Engineer: The target is the outer membrane lipoprotein Blc from Methylophilaceae: MKVKKIWLLALFLLCSCMGAPDNVKIVEGVDAKQYIGTWYEIARLDHSFERGLDNVTHHYELKEDGGIKVTNKGYNRKAEKWNTEDGNAYFLEEPNTDKTYIGKLKVSFFGQFYGAYNIIALDKVYYNYVMICGPNKDYLWILSRTPELTYPIKQHLVSQANELGFAIDQLIYVNQNPDIPNYEAGQHVIKKKSE

The starting minibinder is: SEEEVERIMRELVEAFNAYEELARRVVEAAERGDEEEAERLLAELREFRRELLAELEYFDRTYDQEPGPAYMIKLMIDALREQEAAE

Analyst: All the structures and binding outcomes we discuss are computed predictions, not measurements.

Engineer: Up, down or flat: how does P67→Y/K74→I in the binder's third helix affect predicted binding?

Analyst: Flat. Proline rests against target N83 and E85, and lysine against target Y139. Tyrosine only grazes E85, and isoleucine only brushes target H47, S48 and Y139. Loosening these contacts appears to cost little overall. The starting design stays.

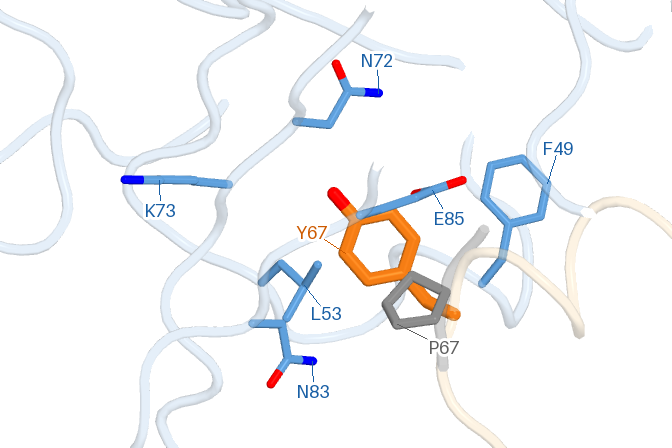
P67→Y near target F49, N83 and E85, with the old side chain gray, the new one orange and target residues blue. In every panel, a dashed line is a polar contact in that particular model; the discussion ignores those that don't recur across predictions.

Engineer: In what direction, if any, would P69→Q/M72→A/A79→V move predicted binding?

Analyst: Upward, making this the best design so far. All three sit in helix 3. Position 69 keeps target F110, and 79 keeps target S16 and C17. Methionine at 72 reaches target S108, F109 and F113, while alanine meets only F113. A small side chain may let the helix settle against those rings, but no single swap can take the credit.

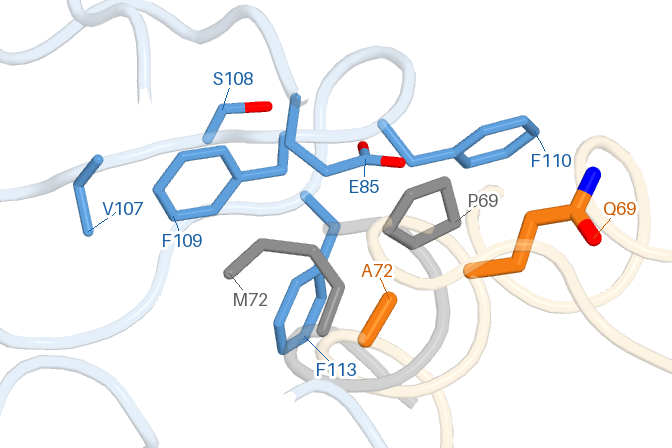
M72→A and P69→Q beside target S108, F109, F110 and F113.

Engineer: Is M9→L/L75→V a downgrade from that design?

Analyst: No, a predicted upgrade, and both swaps carry forward. Leucine in helix 1 takes over methionine's contact with target F110. Valine in helix 3 keeps target F113 and Y139 but gives up P135, and binder Y71 now reaches F113. Shorter, branched hydrophobic side chains may fit this aromatic surface better, though their separate effects are unknown.

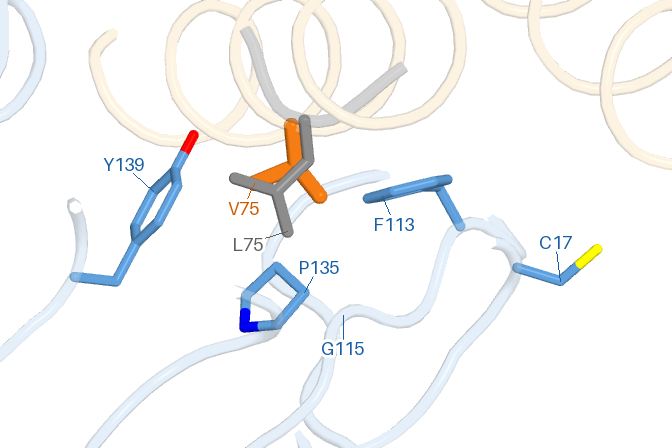
L75→V among target F113, P135 and Y139.

Engineer: How does E20→Q alter the way the binder recognises the target?

Analyst: Predicted recognition is essentially unchanged, so the swap is set aside. In helix 1, glutamate skims target C17, and glutamine skims S16 and C17. With such light contact, the charge may matter little in this design.

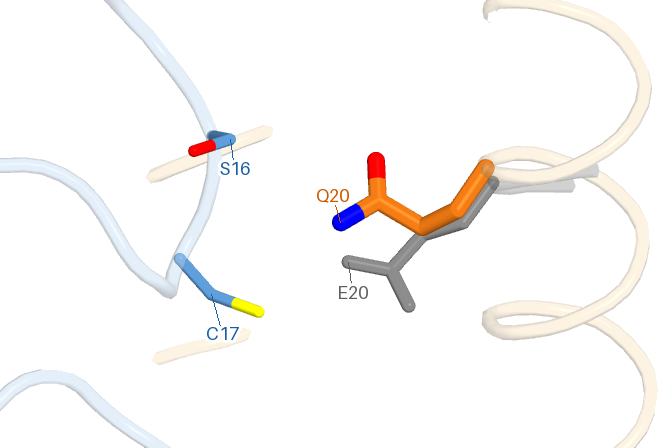
E20→Q near target S16 and C17.

Engineer: Up, down or flat for the A30→I/A72→W/E82→H mutant?

Analyst: Predicted binding goes sharply down, and the swaps are dropped. Beforehand, binder A72 sits against target F113, while A30 in helix 1 grazes target I6, W7 and A10, and E82 in helix 3 grazes target N136. The mutant cannot be placed reliably on the target, so its contacts are unknown. Tryptophan crowding the aromatic patch is plausible, but either other swap could contribute.

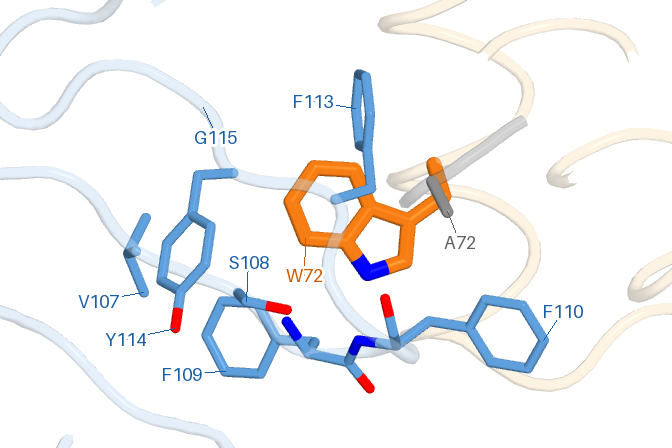
A72→W with target F109, F110 and F113.

Engineer: Which way, if any, would F16→Y move binding?

Analyst: Upward in the prediction, and tyrosine is kept. Both rings lie against target F113 from helix 1. The added hydroxyl might suit a partly exposed edge of the patch, but the contacts don't explain the gain.

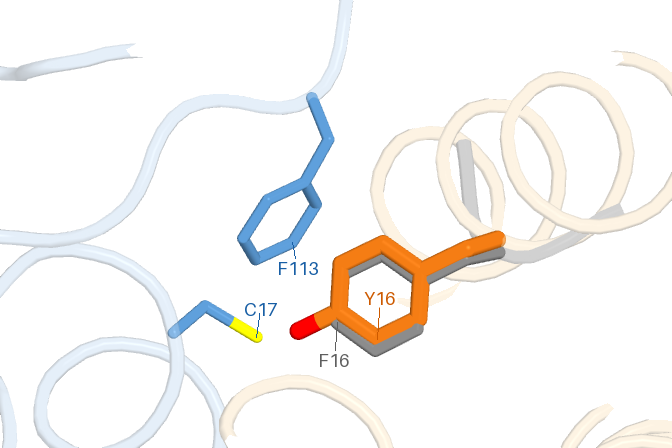
F16→Y beside target C17 and F113.

Engineer: Should R10→L/V13→N/E20→I count as a downgrade from the best design so far?

Analyst: No, it is a predicted lateral move, and it isn't adopted. Along helix 1, position 10 keeps target F110 and 20 keeps target C17. Valine at 13 touches target F110 and F113; asparagine loses F110 but hydrogen bonds to the backbone of target Q112 and F113. Those bonds may merely repay the lost packing and the cost of taking an amide out of water.

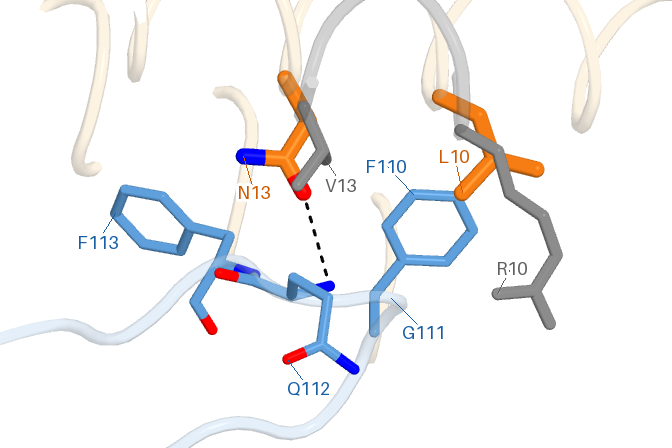
V13→N and R10→L alongside target F110, Q112 and F113.

Engineer: What does D78→H do to recognition?

Analyst: Predicted recognition worsens, so aspartate stays. Both residues contact and hydrogen bond to target Y139 from helix 3. Histidine also removes a negative charge near target D138, which ought to help, so the contacts leave the loss unexplained. Its ring may simply fit less well.

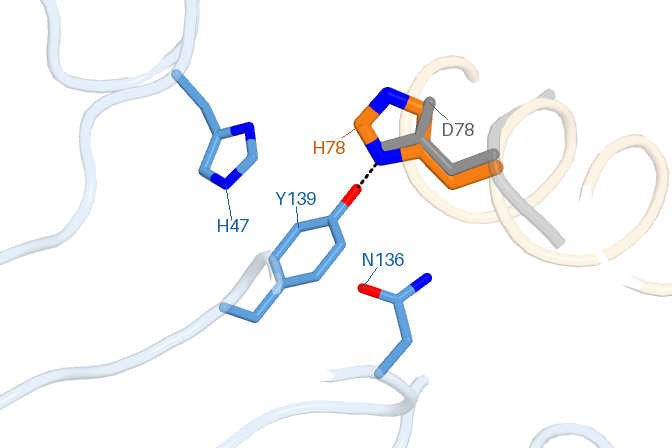
D78→H near target H47, N136 and Y139.

Engineer: Does Q83→E send binding up or down, or leave it flat?

Analyst: Flat, as modelled, and glutamine remains. Late in helix 3, it leans on target L13, whereas glutamate only brushes target C15 and S16. Binder contacts with target V3 and W7 also disappear, suggesting that this end of the target contributes little.

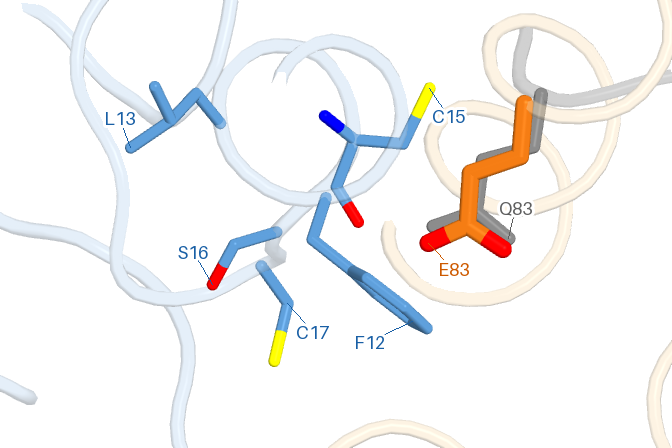
Q83→E with target L13, C15 and S16.

Engineer: In what direction, if any, does L9→K shift binding?

Analyst: Steeply downward in the prediction, so leucine stays. Both side chains touch target F110, but lysine brings a charge to a hydrophobic contact, and partly burying it is probably costly. Binder V79 also loses target P135.

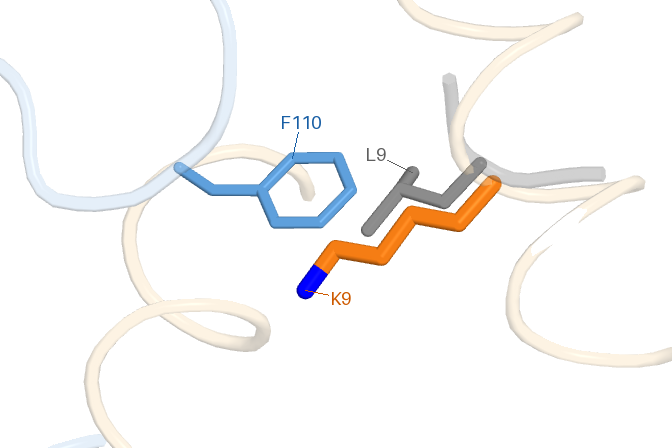
L9→K beside target F110.

Engineer: Would L42→M be a downgrade?

Analyst: No, its predicted binding is about level, and it isn't kept. From helix 2, leucine meets target L9, and the longer methionine also reaches target F12. Contacts with target V3, W7 and P135 are lost elsewhere, perhaps offsetting that addition.

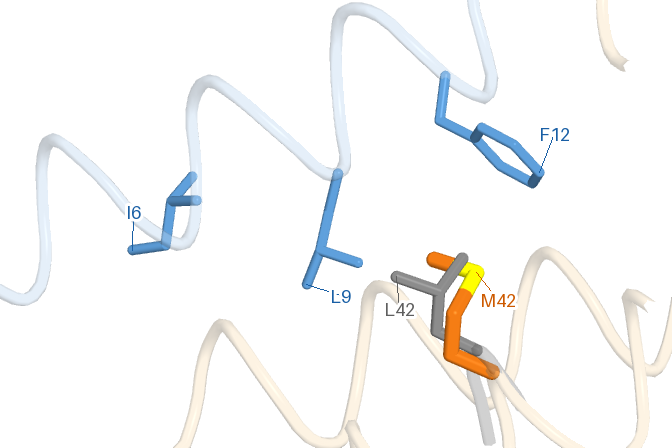
L42→M near target I6, L9 and F12.

Engineer: How does E20→Q alter recognition now that the binder carries Y16?

Analyst: Predicted recognition improves, and glutamine joins the best design so far. Either residue rests against target C17, and binder V79 loses target S16, so no added contact explains it. Position 20 sits more firmly against C17 than when this swap makes no difference, which may favor a neutral amide. A swap's value can depend on its neighbors.

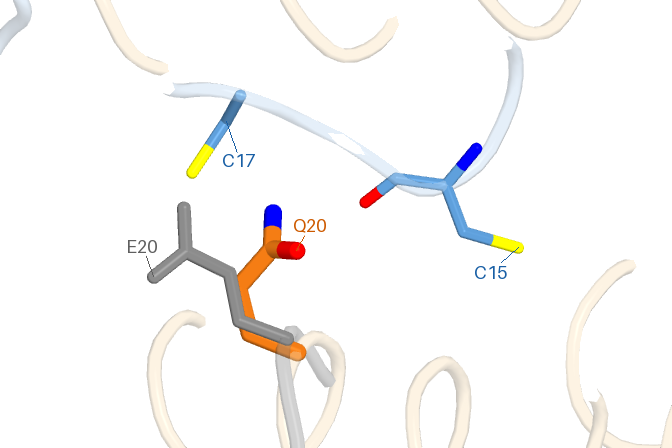
E20→Q beside target C15 and C17.

Engineer: Up, down or flat with D78→T?

Analyst: Flat, by prediction, so aspartate is retained. Threonine preserves the packing and hydrogen bond with target Y139 and removes the like charge near target D138. Binder K74 also gains a backbone hydrogen bond with Y139. Taken with histidine, this suggests that compact size matters more here than relieving repulsion.

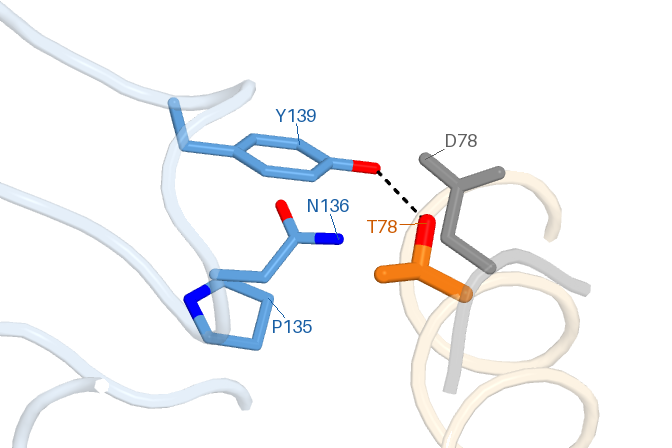
D78→T near target P135, N136 and Y139.

Engineer: Where, if anywhere, would L42→F/G68→Y move binding?

Analyst: Far downward in the prediction, and neither swap is kept. Binder L42 has no stable contact in this design, while phenylalanine reaches target M1 and L9. Tyrosine at 68 touches target F49, E85 and F109, but glycine's backbone hydrogen bond with E85 is gone. Bulk may disrupt the close approach of helix 3, although the pair prevents blaming tyrosine alone.

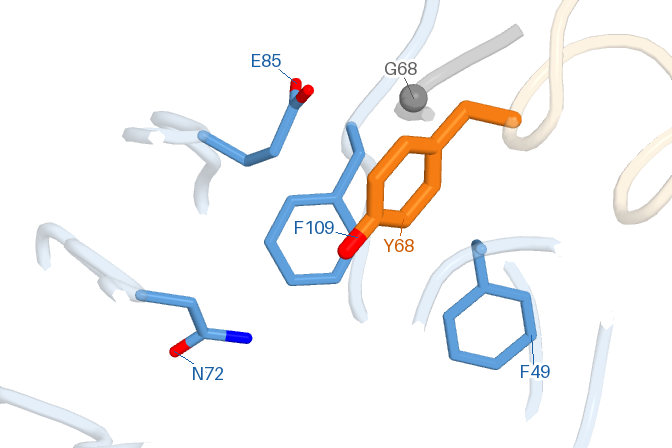
G68→Y among target F49, E85 and F109.

Engineer: Is the E31→N/A86→M mutant a downgrade?

Analyst: No, it is predicted to be a sideways step, and the design stays as it is. Neither original residue holds a lasting contact here. Asparagine in helix 1 meets target W7 as binder A30 loses it, and methionine at the end of helix 3 meets target F12. Contacts in this region again seem to buy little.

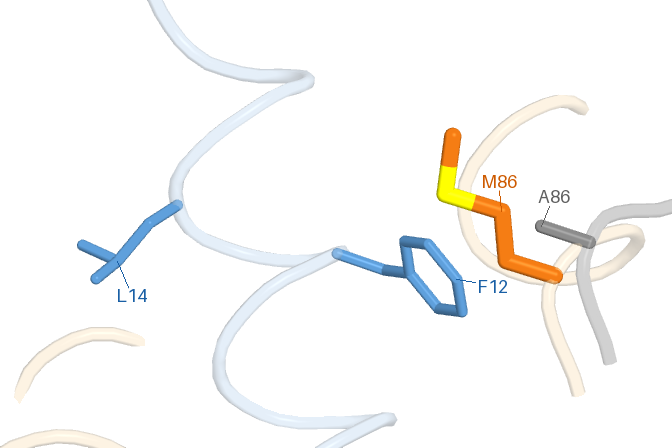
A86→M near target F12 and L14.

Engineer: How does P67→H change recognition?

Analyst: Modelled recognition worsens, so proline stays. Histidine keeps the contact with target E85 and adds packing against target F49 and a hydrogen bond to its backbone. Those gains don't explain a loss. Proline may help start helix 3, but the earlier tyrosine mutant, which also carries K74→I, holds level without it.

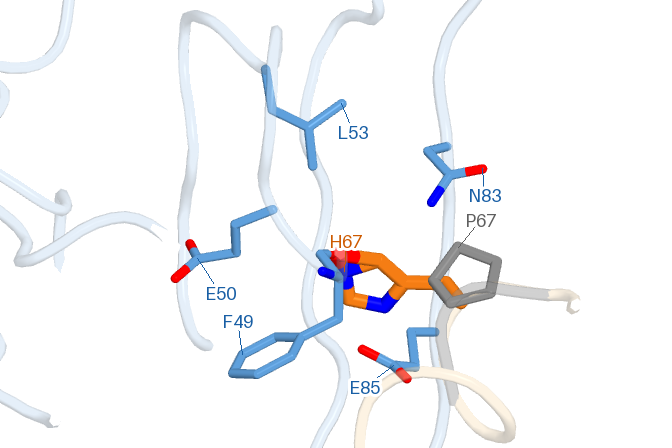
P67→H beside target F49, N83 and E85.

Engineer: Which design is best overall?

Analyst: The one carrying M9→L/F16→Y/E20→Q/P69→Q/M72→A/L75→V/A79→V. Its predicted binding is far better than the starting design's, and its interface is modelled with confidence.

Its sequence is: SEEEVERILRELVEAYNAYQELARRVVEAAERGDEEEAERLLAELREFRRELLAELEYFDRTYDQEPGQAYAIKVMIDVLREQEAAE

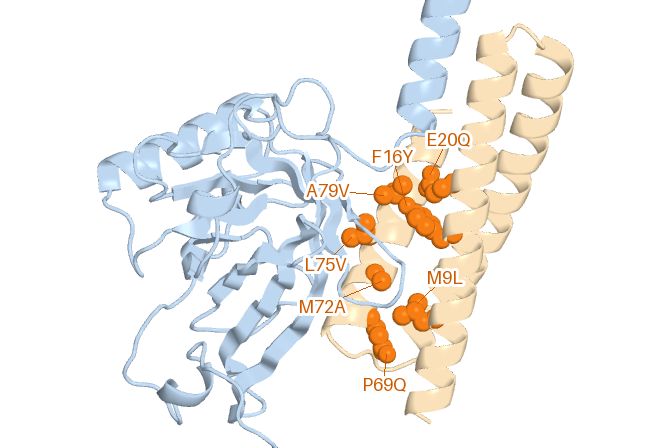
The whole final complex, with the target pale blue, the binder pale orange and side chains that differ from the start as orange spheres.

Engineer: What does this target want from a binder?

Analyst: The predictions favor closely fitted, mostly hydrophobic cover for target F49, F109, F110 and F113. Helix 1 supplies L9, V13 and Y16, and helix 3 supplies A70, Y71, A72, V75 and M76. Tyrosine is preferred to phenylalanine at 16, while support for small residues at 72 and 75 comes only from combined swaps.

Around that patch, they favor binder Q20 against target C17 once Y16 is present, and a compact hydrogen bonding residue at 78, aspartate or threonine, facing target Y139. They also support keeping binder P67 and G68 beside target E85.

They disfavor lysine at binder position 9, histidine at 67 or 78, and probably large rings at 68 and 72. Extra contacts with the target's N-terminal stretch bring no clear predicted benefit.